# Side-chain changes in a minibinder designed against a KilA-N domain protein

Target sequence: MQKSPVPTELIEEMIYLLRGRKVLLDFDLAVLYGVPTSRLNEQVKRNIERFPEDFLFRLTQEEHLHLISQNAISKHGGRRKLPYAFTEQGVAMLFIVTLN

Starting binder sequence: DDDDEDEDLELFIYLVQATIEFHRLLKKLSEKEKGGDDDDDDEEDEEETRKLRKEIKEAEKKLMDILDELKRR

Modelled complex:
Amino acid sequence: MQKSPVPTELIEEMIYLLRGRKVLLDFDLAVLYGVPTSRLNEQVKRNIERFPEDFLFRLTQEEHLHLISQNAISKHGGRRKLPYAFTEQGVAMLFIVTLN
Amino acid sequence: DDDDEDEDLELFIYLVQATIEFHRLLKKLSEKEKGGDDDDDDEEDEEETRKLRKEIKEAEKKLMDILDELKRR
């Protein structure tokens, strides 16, 4: 590949429809950014007041199990926190808080 | 009439790609500032850093344009 950007097809396959919104899950974003999920969520925690529910929400157990049953995501250990889902505005805000 | 879902999806993908590129460029700059090669007289290294800063500014502008479009929606 000439420029080696992340292919659009890869990103598209990580986008799910939850609660009527297109979202990316925190662990998928972390993979795309090349950082641990905990580092990504650190930025959210430091700036939680900037992430209303239409920017970021935590999956319910039902939503998580639904995605697993469709082979959309792999199983996680049972004691881990449920993933965050980032909407378009959530991804944008994550960039803003990373910028400064 | 329009397929607004396709435009929404394309914008989201575009945003994500732009944030990945921005993050990659920041990481690259951080590595150069933190502990790049210690060829202190390397003018080529200085030029590369200047180009990298320019790319970061362009990526930032691109992302700000995307954010403005999101606000209009």
């Amino acid at each position: 590949m000439q420029k080696s950007p992340v292919p659009t097809e890869l990103i598209e396959e990580m986008i799910y429809l939850l609660r009527g919104r297109k979202v990316l899950l925190d662990f998928d974003l972390a993979v795309l950014y090349g950082v641990p999920t905990s580092r990504l969520n650190e930025q959210v925690k430091r700036n939680i007041e900037r992430f209303p529910e239409d920017f970021l929400f935590r999956l319910t157990q039902e939503e998580h199990l639904h995605l697993i049953s469709q082979n959309a995501i792999s199983k996680h250990g049972g004691r881990r926190k449920l993933p965050y889902a980032f909407t378009e505005q959530g991804v944008a805000m994550l960039f803003i808080v990373t910028l400064n | 009439d329009d397929d607004d879902e396709d435009e929404d999806l394309e914008l989201f993908i575009y945003l994500v790609q732009a944030t990945i590129e921005f993050h990659r460029l920041l990481k690259k700059l951080s590595e150069k500032e933190k502990g790049g090669d210690d060829d202190d007289d390397d003018e080529e290294d200085e030029e590369e850093t200047r180009k990298l800063r320019k790319e970061i500014k362009e990526a930032e502008k691109k992302l700000m344009d995307i954010l403005d479009e999101l606000k209009r929606r």

The target is a KilA-N DNA-binding domain-containing protein from candidate phyla bacteria, and the sequence may cover only one domain. The site is largely hydrophobic, including target I11, I15, L24, Y33, V91, A92, F95 and L99, with charges at E12, K22 and E88. The 73-residue binder meets it with two helices, of which helix 1 supplies most of the interface.

All structures and effects on binding described here are computed predictions, and none is a laboratory measurement.

## E5A

Replacing binder E5 in helix 1 with alanine leaves predicted binding essentially unchanged. Both side chains only graze target K22, which suggests that the opposite charges of glutamate and lysine contribute little here. Binder L70 also loses its packing against target E88. The starting design remains the running best.

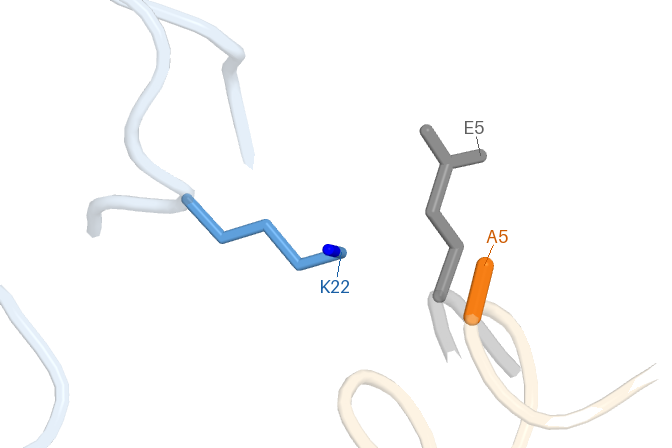
E5A is shown beside target K22, with the old side chain in gray, the new one in orange and the target in blue. These views use one predicted model apiece and draw its polar contacts as dashes; the text follows the consensus of the predictions, so the two can differ.

## L63I

With isoleucine in place of binder L63 in helix 2, predicted binding is improved. Both residues rest against target F95, while binder L67 loses contact with target I96. Isoleucine branches closer to the backbone and may fit the aromatic ring better, but the contacts do not explain the gain. This design becomes the running best.

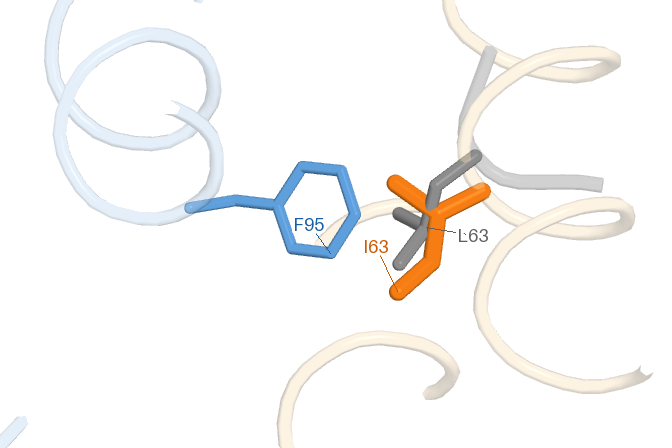
L63I is shown with target F95.

## E5T

Threonine at binder position 5 makes no appreciable difference to predicted binding. Like glutamate and alanine, it scarcely reaches target K22, so the position appears peripheral. The change is not kept.

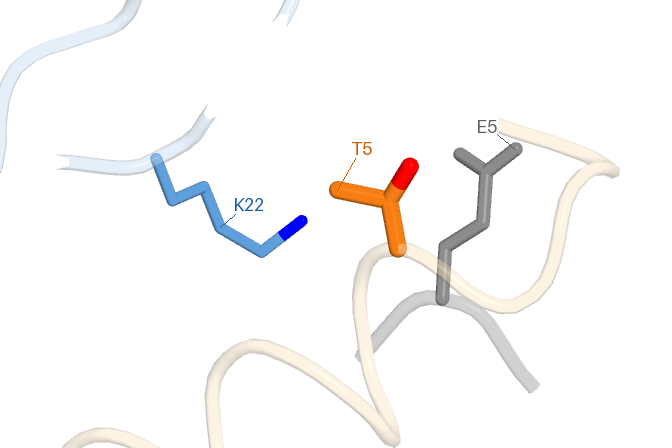
E5T is shown with target K22.

## H23Q

Predicted binding holds steady when binder H23 in helix 1 becomes glutamine. Glutamine lies against target Y33 as histidine does, and binder V16 gains contact with target V91. A neutral polar side chain of similar reach can apparently stand in for the ring. The running best retains H23.

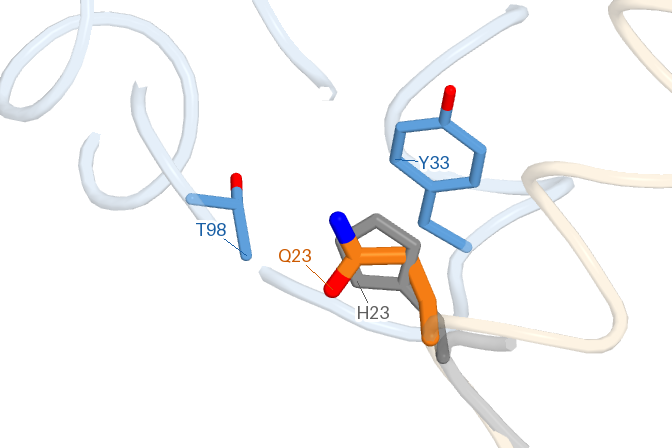
H23Q is shown with target Y33 and T98.

## K28N

Changing binder K28 in helix 1 to asparagine leaves predicted binding about the same. Neither residue makes a lasting contact with the target, which probably explains why the positive charge is dispensable. K28 stays.

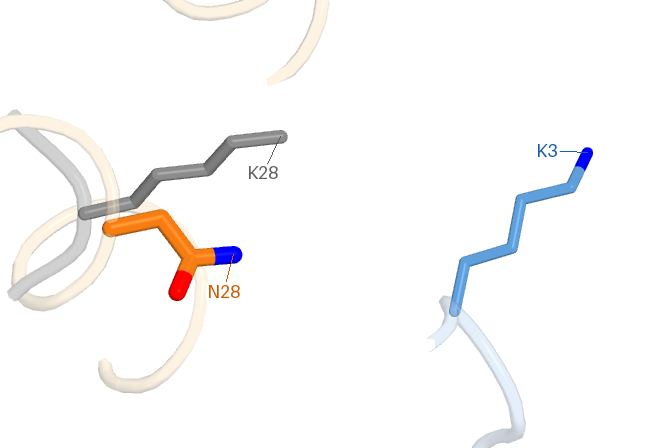
K28N is shown with target K3.

## T19F

Phenylalanine in place of binder T19 in helix 1 reduces predicted binding. Threonine sits against target Y33 and forms a hydrogen bond with it. Phenylalanine touches target Y33, L94 and F95 but has no hydroxyl to keep that bond. Elsewhere, binder I13 gains target I15 and binder E60 loses target L99.

The added hydrophobic contact seems not to repay the lost hydrogen bond, and the ring may also crowd the interface. The change is discarded.

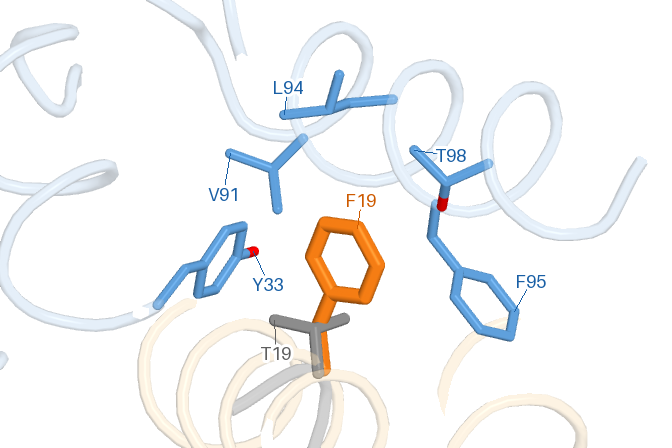
T19F is shown among target Y33, V91, L94, F95 and T98.

## H23D

When binder H23 becomes aspartate, predicted binding is reduced. Histidine's packing against target Y33 dwindles to a marginal touch, and binder I20 loses target I11. Binder T19 gains contact with target F95 and binder K27 forms a hydrogen bond to the Y33 backbone, but these do not compensate.

Since glutamine is tolerated, the likely difficulty is aspartate's shorter reach or its negative charge beside an aromatic surface. H23 is retained.

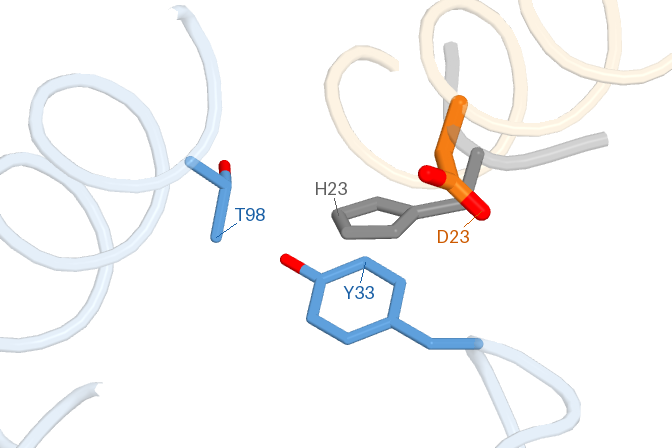
H23D is shown with target Y33 and T98.

## F12S

Serine at binder position 12 in helix 1 reduces predicted binding. The original phenylalanine spans target I15, K22, V23, L24, T87, E88 and V91, whereas serine reaches only E88, with which it forms a hydrogen bond. That polar contact, formed in competition with water, is probably a poor exchange for burying a broad aromatic surface. The running best keeps F12.

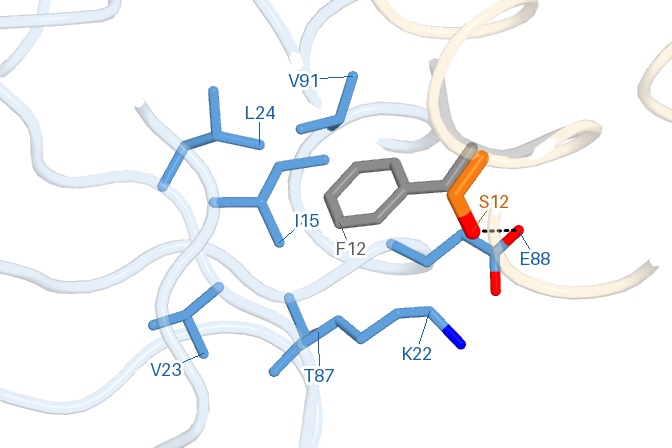
F12S is shown among target I15, K22, V23, L24, T87, E88 and V91.

## V16F

Exchanging binder V16 in helix 1 for phenylalanine greatly reduces predicted binding. Valine nestles against target I11 and L24. The new design cannot be placed reliably on the target, so its contacts cannot be interpreted. One plausible inference is that the ring is too large for the space valine occupies. V16 stays.

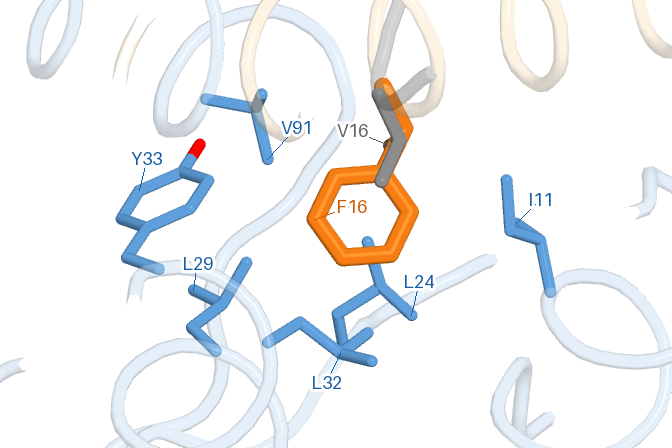
V16F is shown among target I11, L24, L29, L32, Y33 and V91.

## E55D

Shortening binder E55 in helix 2 to aspartate leaves predicted binding effectively unchanged. The charge is conserved, and neither side chain engages the target consistently. The change is not carried forward.

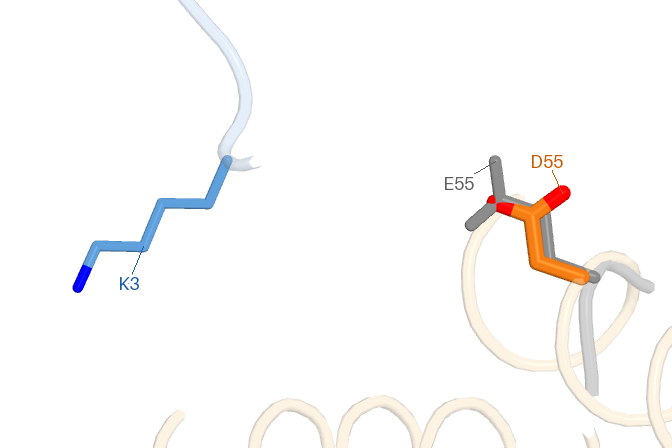
E55D is shown with target K3.

## L15R

With arginine replacing binder L15 in helix 1, predicted binding is sharply reduced. Leucine covers target V91 and A92, while arginine gives up that packing for a salt bridge to target E88. New contacts from binder T19 to target F95, and from binder M64 and L67 to target I96, do not rescue the design.

Placing a charged group by this nonpolar patch probably costs more than the salt bridge returns. L15 is retained.

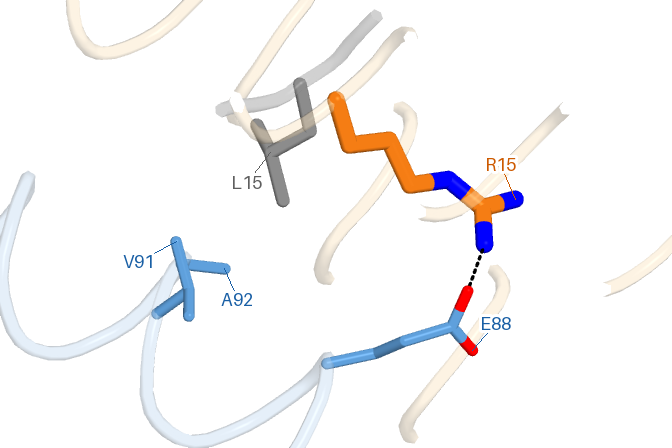
L15R is shown with target E88, V91 and A92.

## I13K

Lysine in place of binder I13 in helix 1 leaves predicted binding about level. Isoleucine contacts target T8, I11 and E12. Lysine keeps T8 and E12, loses I11 and adds a salt bridge to E12.

Unlike arginine at position 15, it preserves part of the original packing, so gain and loss may roughly cancel. The running best keeps I13.

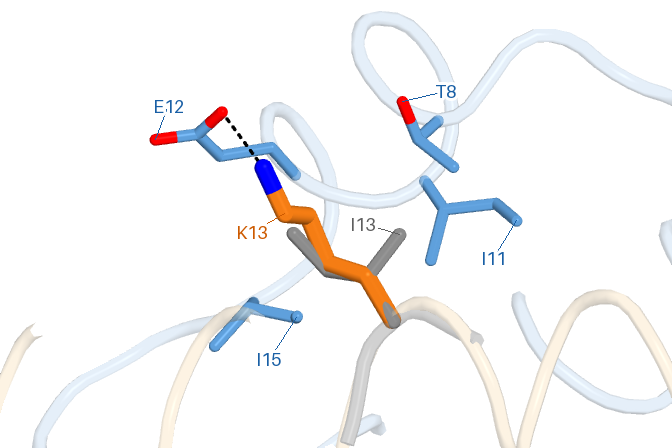
I13K is shown with target T8, I11, E12 and I15.

## V16I

Enlarging binder V16 to isoleucine has little effect on predicted binding. Isoleucine keeps target I11 and L24 and also reaches V91, but binder F12 loses target L24 and binder I20 loses target I11. The space seems to accept an extra carbon at some cost to its neighbours, consistent with too little room for phenylalanine. The change is not adopted.

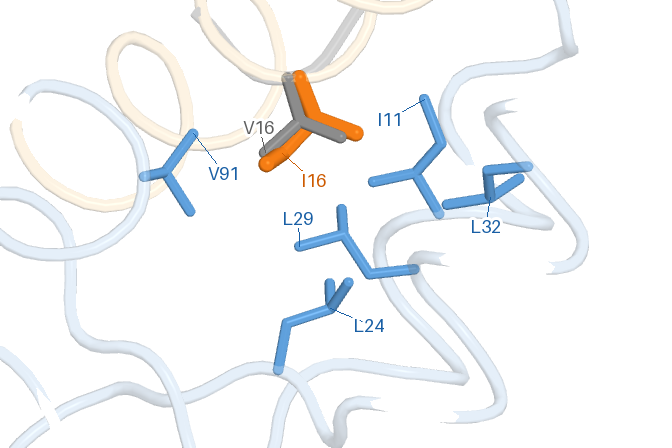
V16I is shown among target I11, L24, L29, L32 and V91.

## L70M

Changing binder L70 in helix 2 to methionine improves predicted binding. Leucine only brushes target E88 in the running best, whereas methionine settles against it. Binder I13 also gains target I15, and binder F22 gains target T98.

The longer, flexible side chain may reach the nonpolar stem of glutamate more easily, although the gains elsewhere could contribute too. The running best is now L63I/L70M.

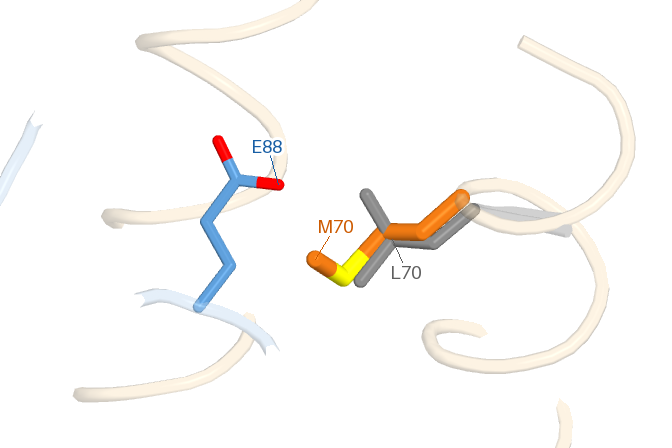
L70M is shown with target E88.

## F22W

When tryptophan replaces binder F22 in helix 1, predicted binding is improved. Both rings lie against target F95, T98 and L99, so no new partner accounts for the result. The larger indole may cover the same patch more completely. The change is kept, making L63I/L70M/F22W the running best.

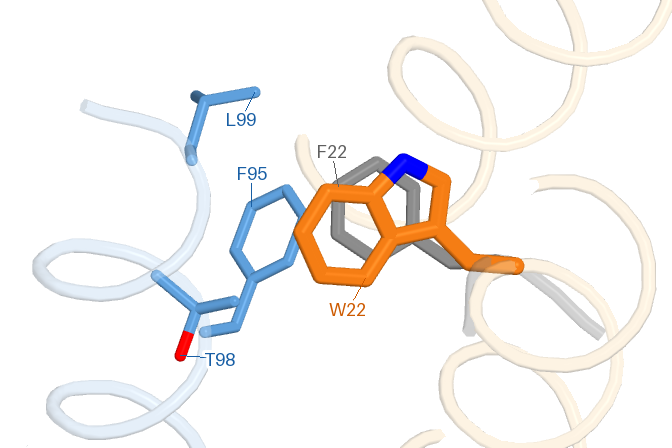
F22W is shown with target F95, T98 and L99.

## K27A

Trimming binder K27 in helix 1 to alanine leaves predicted binding much as it is. Lysine makes only glancing contact with target G34, and alanine has no persistent contact, so little appears to be lost. K27 stays.

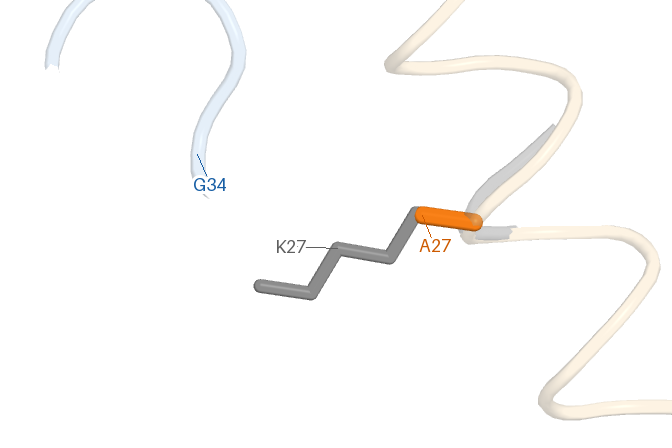
K27A is shown with target G34.

## The final design: F22W/L63I/L70M

The best design overall carries F22W/L63I/L70M. Its predicted binding is greatly improved over the start, and its interface is modelled with confidence.

Final binder sequence: DDDDEDEDLELFIYLVQATIEWHRLLKKLSEKEKGGDDDDDDEEDEEETRKLRKEIKEAEKKIMDILDEMKRR

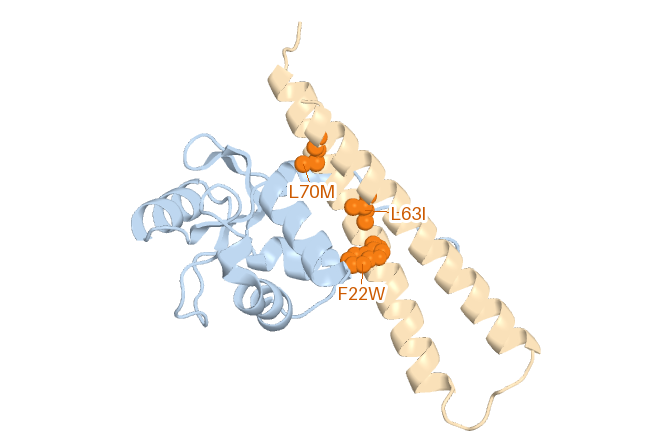
The whole final complex is shown with the target in pale blue, the binder in pale orange and the F22W/L63I/L70M side chains as orange spheres.

## What this target wants from a binder

The predictions favor a closely fitted hydrophobic face on helix 1. It has a broad aromatic residue at binder position 12, leucine at 15 over target V91 and A92, and valine or isoleucine at 16 against target I11 and L24. At position 22, tryptophan is preferred to phenylalanine over target F95, T98 and L99.

Beside target Y33, the predictions favor a small hydrogen-bonding residue at binder position 19 and histidine or glutamine at 23. Binder L9 and I20 add packing, and binder Q17 forms a hydrogen bond to the backbone of target V6, although no design tests these positions.

On helix 2, the favored residues are isoleucine at 63 against target F95 and methionine at 70 against target E88, with further modelled packing from binder E60, M64 and L67. Binder position 13 accepts isoleucine or lysine, and positions 5, 27, 28 and 55 are indifferent to the changes tried.

The changes to avoid, according to the predictions, are above all a bulky ring at binder position 16 and arginine at 15, followed by serine at 12, phenylalanine at 19 and aspartate at 23. In these designs, trading hydrophobic packing for a new hydrogen bond or salt bridge never improves predicted binding.